# Tuning a minibinder against a DUF6927 protein

The target is a DUF6927 domain-containing protein from Rhodobacterales, possibly just one domain of it.

Target sequence: MGWLFNNRVPADIRAEIERLCTHNDEERSTRPIRICRDGSIWTVAAEMTLKNGSEVPDGYQPDENGKFTFGAVFRTRKDHGGWGYRLDEENVGPEFARAPKSLIDILSPTSSDWANSWRKRCLENAARRARRLKDGDVIRLDQALEFNDGRKRKHFKVIIEKPQGYTRARTVFQCVETGVTCRISGFRRRAWDAMSPVGDPTEAKAATGLEKGN

Starting binder, 91 residues: MEGTREEDLALLRQQVKNYRDVLADVLLGRNSPFGPIIFKKQFEDFLEEAKELRRKWPGDPEIEKEIEEARRVGEAILEQFEILKERRRRR

This is the structural model for those sequences.
């Protein structure tokens, strides 16, 4: 669905999402049962209850009580002192497929191809985010980082280190192209892919002195 | 509502464009269970905001033109939802 704008910013955006997803009439009701946020992306799992033999939405099979659970995605933005949202269930890419597995798991089965494509992408992205990085892994960020020299880099070798006197290991990243180590702000929220070993051109550098990896 | 006239008019023109995009999606048979429910709520909210815009810019022909176009397209969207609902009941 296209963008919808209001001239008034809601005092509470979560409450507005709840209001939009809450409905009751003679044919059906809806209620939000889970709402997740990731930046400007809001994902809702909602329950519909069909009443009095009312028409069943395409692609769903209600249970014996006329109930089924379905998903909705709101992309939100502020604009000109107002507030806007877009309702999507379509596959719009990795940055919009951000629902956690726990939300996807409570949705009723559907025959909608674009809903199933979005659910699959959410699960793939959730699995990627849950994947534990190991010392020596090579990753490629979907969005390159700009460094102070103005260059953009997206390939990093993972270094897991536990400095003397620390109780927890920490992750630092070595730029594959330069051998320089850095930390990546907000890494848990960034999209990345594991790299094939064949694509790693800078394995020879030991630029940081962190060769033990742990 | 603290927009300038130009800002308010730009938002109205964007809303008309957005409603046309919604109508195109509905004509393509999109199957979100929330589509009719959320659109109806948003259209009601828009109509209330339109009353406020008319008070803010009384007699403004461009503001009035965009409000009426958004209303017309919004009504067409609701009509298409009803047509689709009737077709599903006949199956």

The site combines a hydrophobic patch (target L20, F70, Y85 and L87), the target's N-terminal stretch and a charged rim. Every structure and binding verdict here comes from computation rather than experiment. Each step mutates the best design so far, and only improvements carry forward.

## Step 1: N18->P, F39->A, R89->S

In the binder, N18 (helix 1) hydrogen-bonds to target W3's backbone, F39 (helix 2) rests on target M1, and R89 (helix 3) pairs with target E27. The mutant is a comparable predicted hit to the start.

P18 lies against target G2 and W3, A39 still reaches M1, and S89 disengages. The lost bonds seem dispensable, or a new one from binder S32 to target E89 compensates.

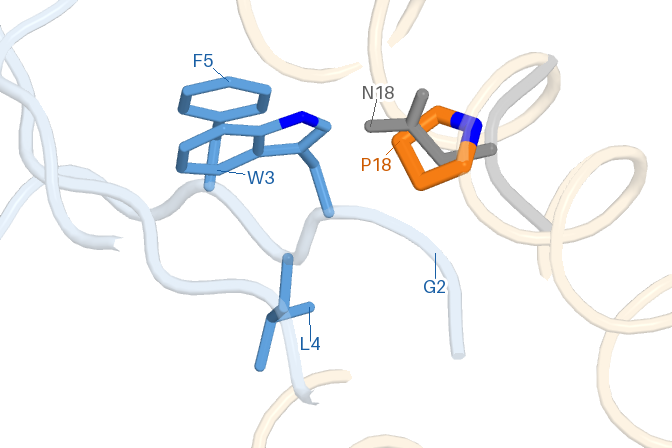
N18->P beside target G2, W3, L4 and F5, with the old side chain gray, the new one orange and target residues blue. Only one of the repeated predictions is pictured each time, with dashes for its possible hydrogen bonds; a bond that most other predictions lack is treated as absent in the text.

## Step 2: E7->N, Q42->W, E49->Y

E7 (helix 1) grazes target H80. On helix 2, Q42 meets target L4 and Y85, and E49 meets target N6 and N7. With these mutations, the binder is predicted to hold about as firmly.

W42 spreads across target W3, F5, L20, Y85 and L87, while the other two positions largely let go. Extra burial may offset the hydrogen bond lost at position 49.

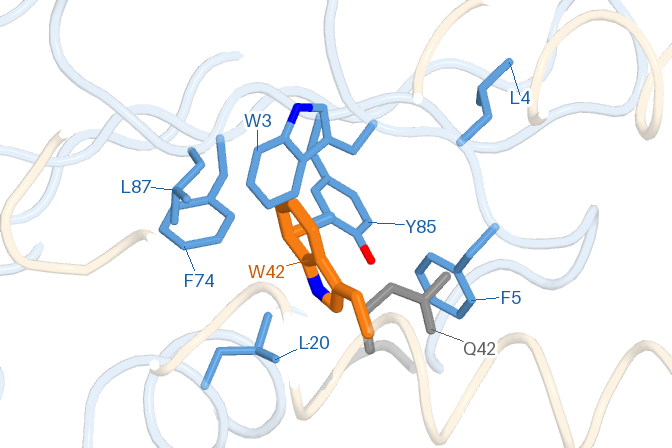
Q42->W among target W3, F5, L20, Y85 and L87.

## Step 3: Q42->L, R89->K

Binder Q42 sits against target L4 and Y85, and R89 forms a salt bridge with target E27. Applied together, the mutations favor predicted binding, and both are kept.

L42 contacts target L20, while K89 loses the bridge. Leucine plausibly suits this greasy patch better than an amide, though tryptophan brought no net gain and neither mutation is tested alone.

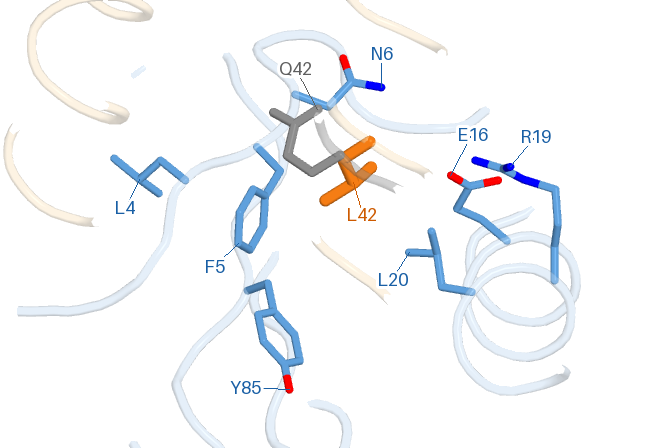
Q42->L near target L4, L20 and Y85.

## Step 4: G3->K, L11->F, D21->E

Binder G3 (N-terminal loop) and D21 (helix 1) have no lasting contacts, while L11 (helix 1) touches target N7. The result is a comparable computed hit to the best design so far.

K3 hydrogen-bonds to target N7, H80 and G81, F11 covers target F5 through N7, and E21 stays free. These added contacts don't explain the flat result.

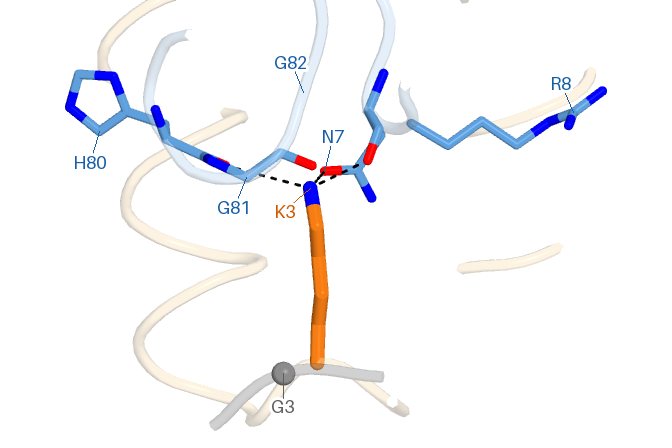
G3->K near target N7, H80 and G81.

## Step 5: G3->K, L11->F, Q14->F

Of these binder residues, only L11 steadily touches the target, at N7. With all three mutated, the binder is modelled as holding more firmly, so they carry forward.

The pose shifts. K3 and F11 engage much as in step 4, and F14 (helix 1) settles against target F5, D79 and H80. Since Q14->F replaces D21->E in the trio, its aromatic packing is the likeliest difference, perhaps with help from the other two.

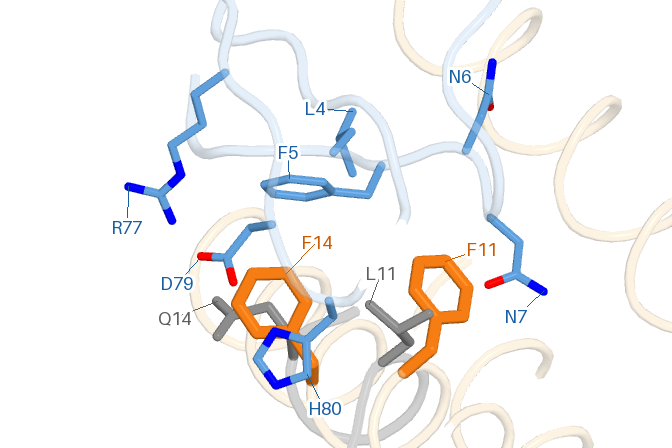
L11->F and Q14->F with target F5, N6, N7, D79 and H80.

## Step 6: K41->M, D45->N

On helix 2, K41 hydrogen-bonds to target T22's backbone, and D45 pairs with target R19, close to the like-charged E16. In the prediction, neutralizing both disfavors binding.

M41 retains packing against target L20 and H23 but cannot donate that hydrogen bond. N45 trades its salt bridge for a hydrogen bond to target N6. Either loss could be responsible.

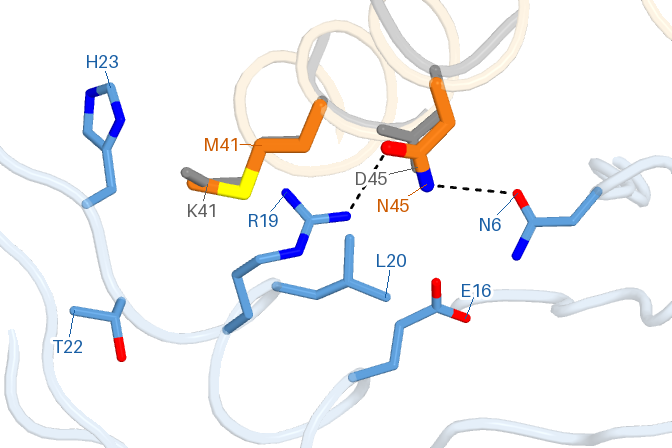
K41->M and D45->N near target N6, R19, L20, T22 and H23.

## Step 7: P33->I, E52->R, R87->E

Binder P33, in the loop before helix 2, touches target P57. E52 (helix 2) and R87 (helix 3) lack steady partners. The mutant is a stronger predicted hit and becomes the best design so far.

I33 reaches target P57, Y60 and F70, and its backbone hydrogen-bonds to target E89. Isoleucine offers a branched hydrophobe and the backbone NH that proline lacks. That is the likeliest explanation, although not isolated: binder E87 stays free, and R52 sits near the like-charged target R8.

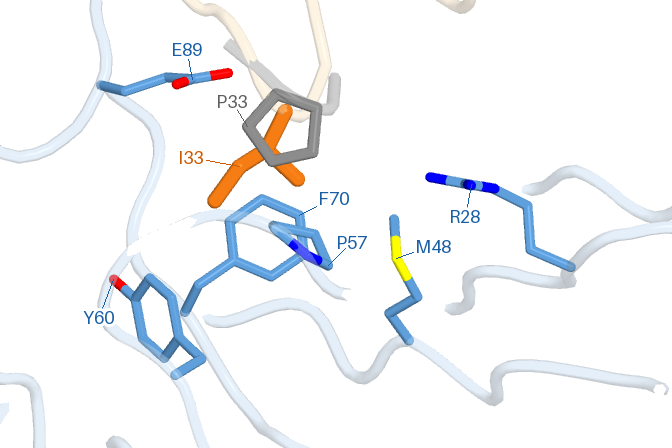
P33->I with target P57, Y60, F70 and E89.

## Step 8: D8->E, F11->L

On helix 1, D8 hydrogen-bonds to target N7, and F11 covers target F5 through N7. With both changed, the binder is expected to hold less firmly.

E8 only brushes target N7, L11 leaves target F5 and N6 for H80 and G82, and binder K3 loses some contacts. The ring may help seat this end of the helix, though the lost hydrogen bond could also matter.

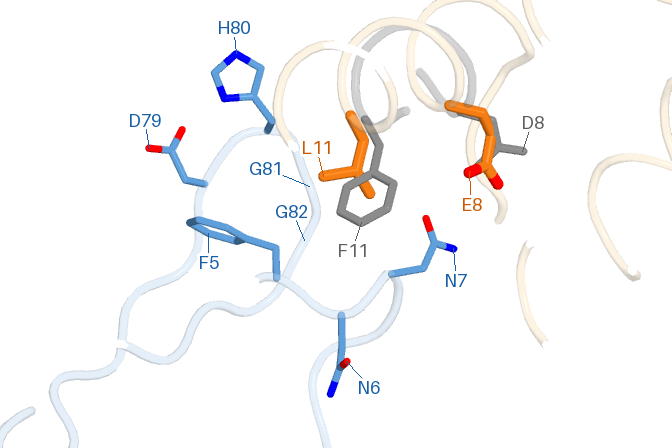
F11->L and D8->E near target F5, N6, N7 and H80.

## Step 9: K56->R, K85->S

Binder K56 (helix 2) is unengaged, and K85 (helix 3) pairs with target E27. These mutations are roughly neutral for computed binding.

R56 stays free and S85 skims target E55. Binder K89 takes over the salt bridge, which probably cushions the loss.

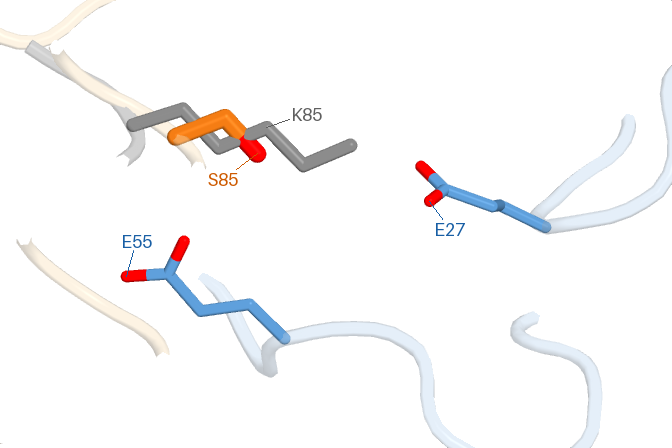
K85->S beside target E27 and E55.

## Step 10: Q15->N, E49->D

Q15 (helix 1) hydrogen-bonds to target F5's backbone, while E49 bonds to target N7 and R8. Shortening both gives a comparable predicted hit.

N15 hardly reaches target F5, and D49 keeps only its bond to target N7. A new hydrogen bond from binder D45 to target N6 may compensate.

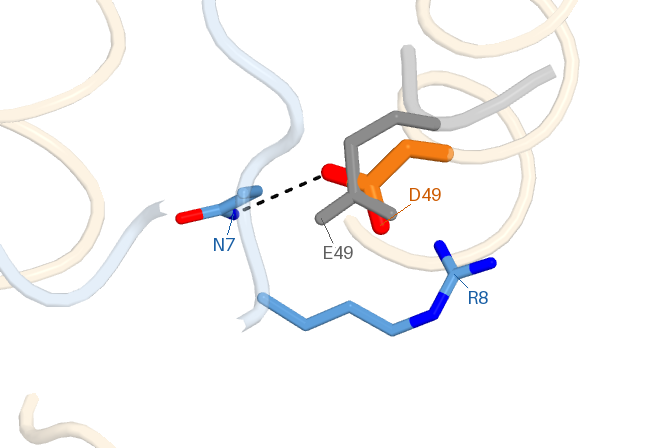
E49->D beside target N7 and R8.

## Step 11: D8->E, I38->V, E49->D

Binder D8 and E49 both bond to target N7, and I38 (helix 2) nestles among target M1, L20, F74 and L87. The mutated binder is predicted to hold about as firmly.

V38 loses only target M1, and both acids keep their N7 bonds, so the essentials apparently survive. Tolerance of D8->E here points toward F11->L as the problem in step 8.

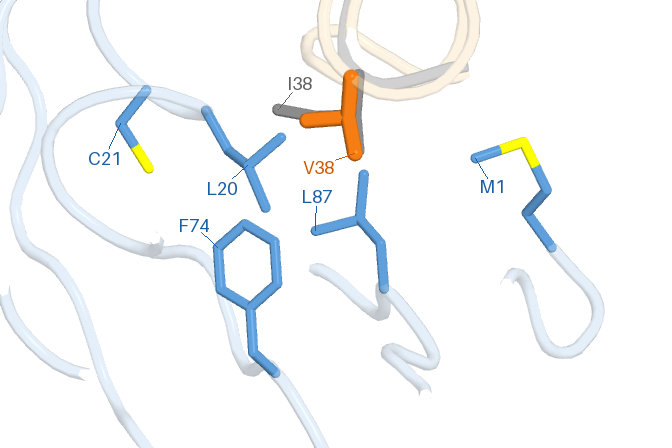
I38->V among target M1, L20, F74 and L87.

## Step 12: F11->W, F14->V, E49->K

Binder F11 and F14 both lean on target F5, and E49 pairs with target R8. This combination strongly disfavors modelled binding.

W11 retains only target N7, V14 loses target D79, and K49 gives up the salt bridge and hydrogen bond. Losing that bridge was tolerated with aspartate, so disturbed aromatic packing, the charge reversal or both are likelier causes.

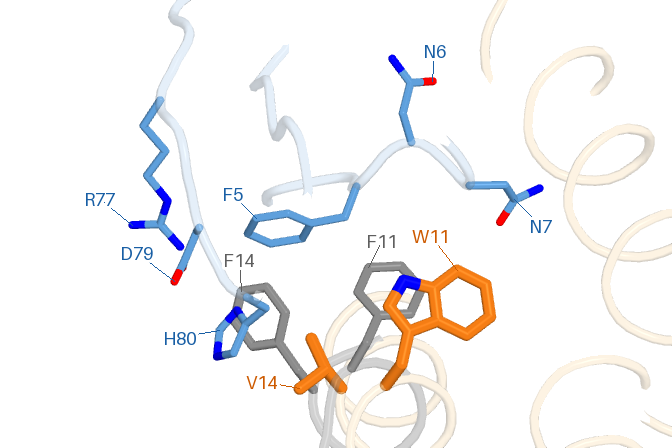
F11->W and F14->V near target F5, N7, D79 and H80.

## Step 13: F14->L, V22->I

On helix 1, F14 spans target F5, D79 and H80, and V22 touches target M1, G2 and L4. The mutant is a weaker predicted hit than the best design so far.

L14 reaches only target F5, whereas I22 keeps its partners. The missing ring is the main suspect, although binder D25 also loses a hydrogen bond to target G2.

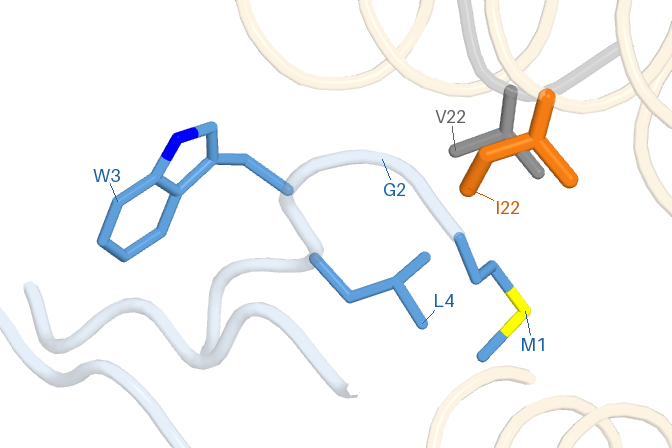
V22->I beside target M1, G2, W3 and L4.

## Step 14: I38->V, E49->D, K85->S

Binder I38 sits in the hydrophobic patch, while E49 and K85 pair with target R8 and E27, respectively. With all three shortened, the computed grip is about as firm.

V38 keeps target F74 and L87, and both salt bridges disappear. New contacts from binder K41 to target R19 and binder D45 to target N6 may balance this.

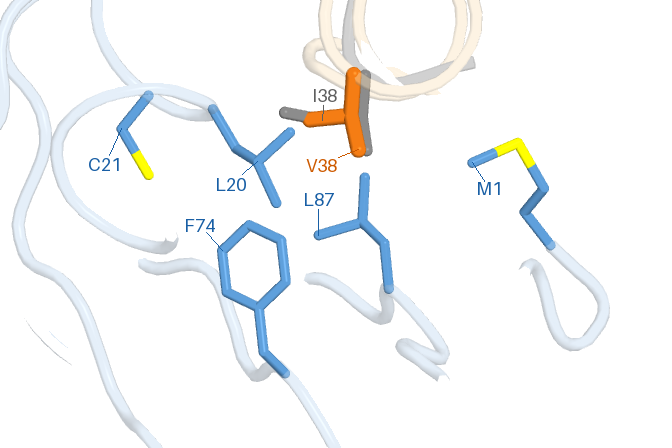
I38->V with target M1, L20, C21, F74 and L87.

## Step 15: K3->I, K41->P, R88->A

Binder K3 hydrogen-bonds to target N7 and H80, K41 bonds to target T22, and R88 (helix 3) pairs with target E55. Replacing them heavily disfavors predicted binding.

All those bonds vanish. I3 merely grazes target R8, P41 keeps only target L20, and A88 scarcely reaches target E55. Proline may also distort helix 2, but the effects cannot be separated.

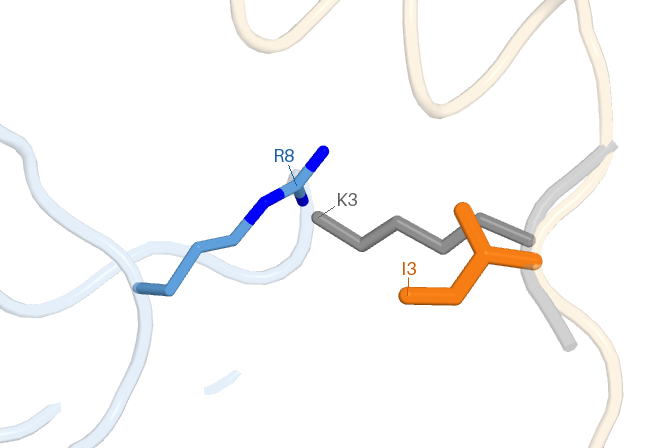
K3->I near target R8, with the old binder laid onto the new pose.

## What this target wants

The best design overall comes from step 7 and carries G3->K, L11->F, Q14->F, P33->I, Q42->L, E52->R, R87->E and R89->K. It is predicted to bind far better than the start, with a confidently modelled interface.

Final sequence: MEKTREEDLAFLRFQVKNYRDVLADVLLGRNSIFGPIIFKKLFEDFLEEAKRLRRKWPGDPEIEKEIEEARRVGEAILEQFEILKEERKRR

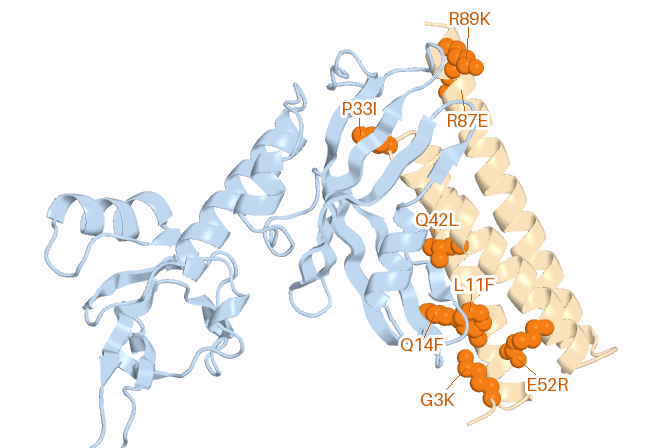
The final complex, with the target pale blue, the binder pale orange and side chains that differ from the start as orange spheres.

The predictions favor a hydrophobic center of binder I33, F34, I38 and L42, with valine tolerated at 38 and F34 never varied. They also favor phenylalanines at 11 and 14 against target F5, with polar support from binder K3, K41 and D45. Salt bridges from binder positions 49, 85 and 89 look more expendable.

Because the mutations come in groups, individual blame is an inference. Still, the predictions argue against resizing the side chains at 11 and 14, neutralizing 41 and 45 together, and combinations that put lysine at 49 or proline at 41.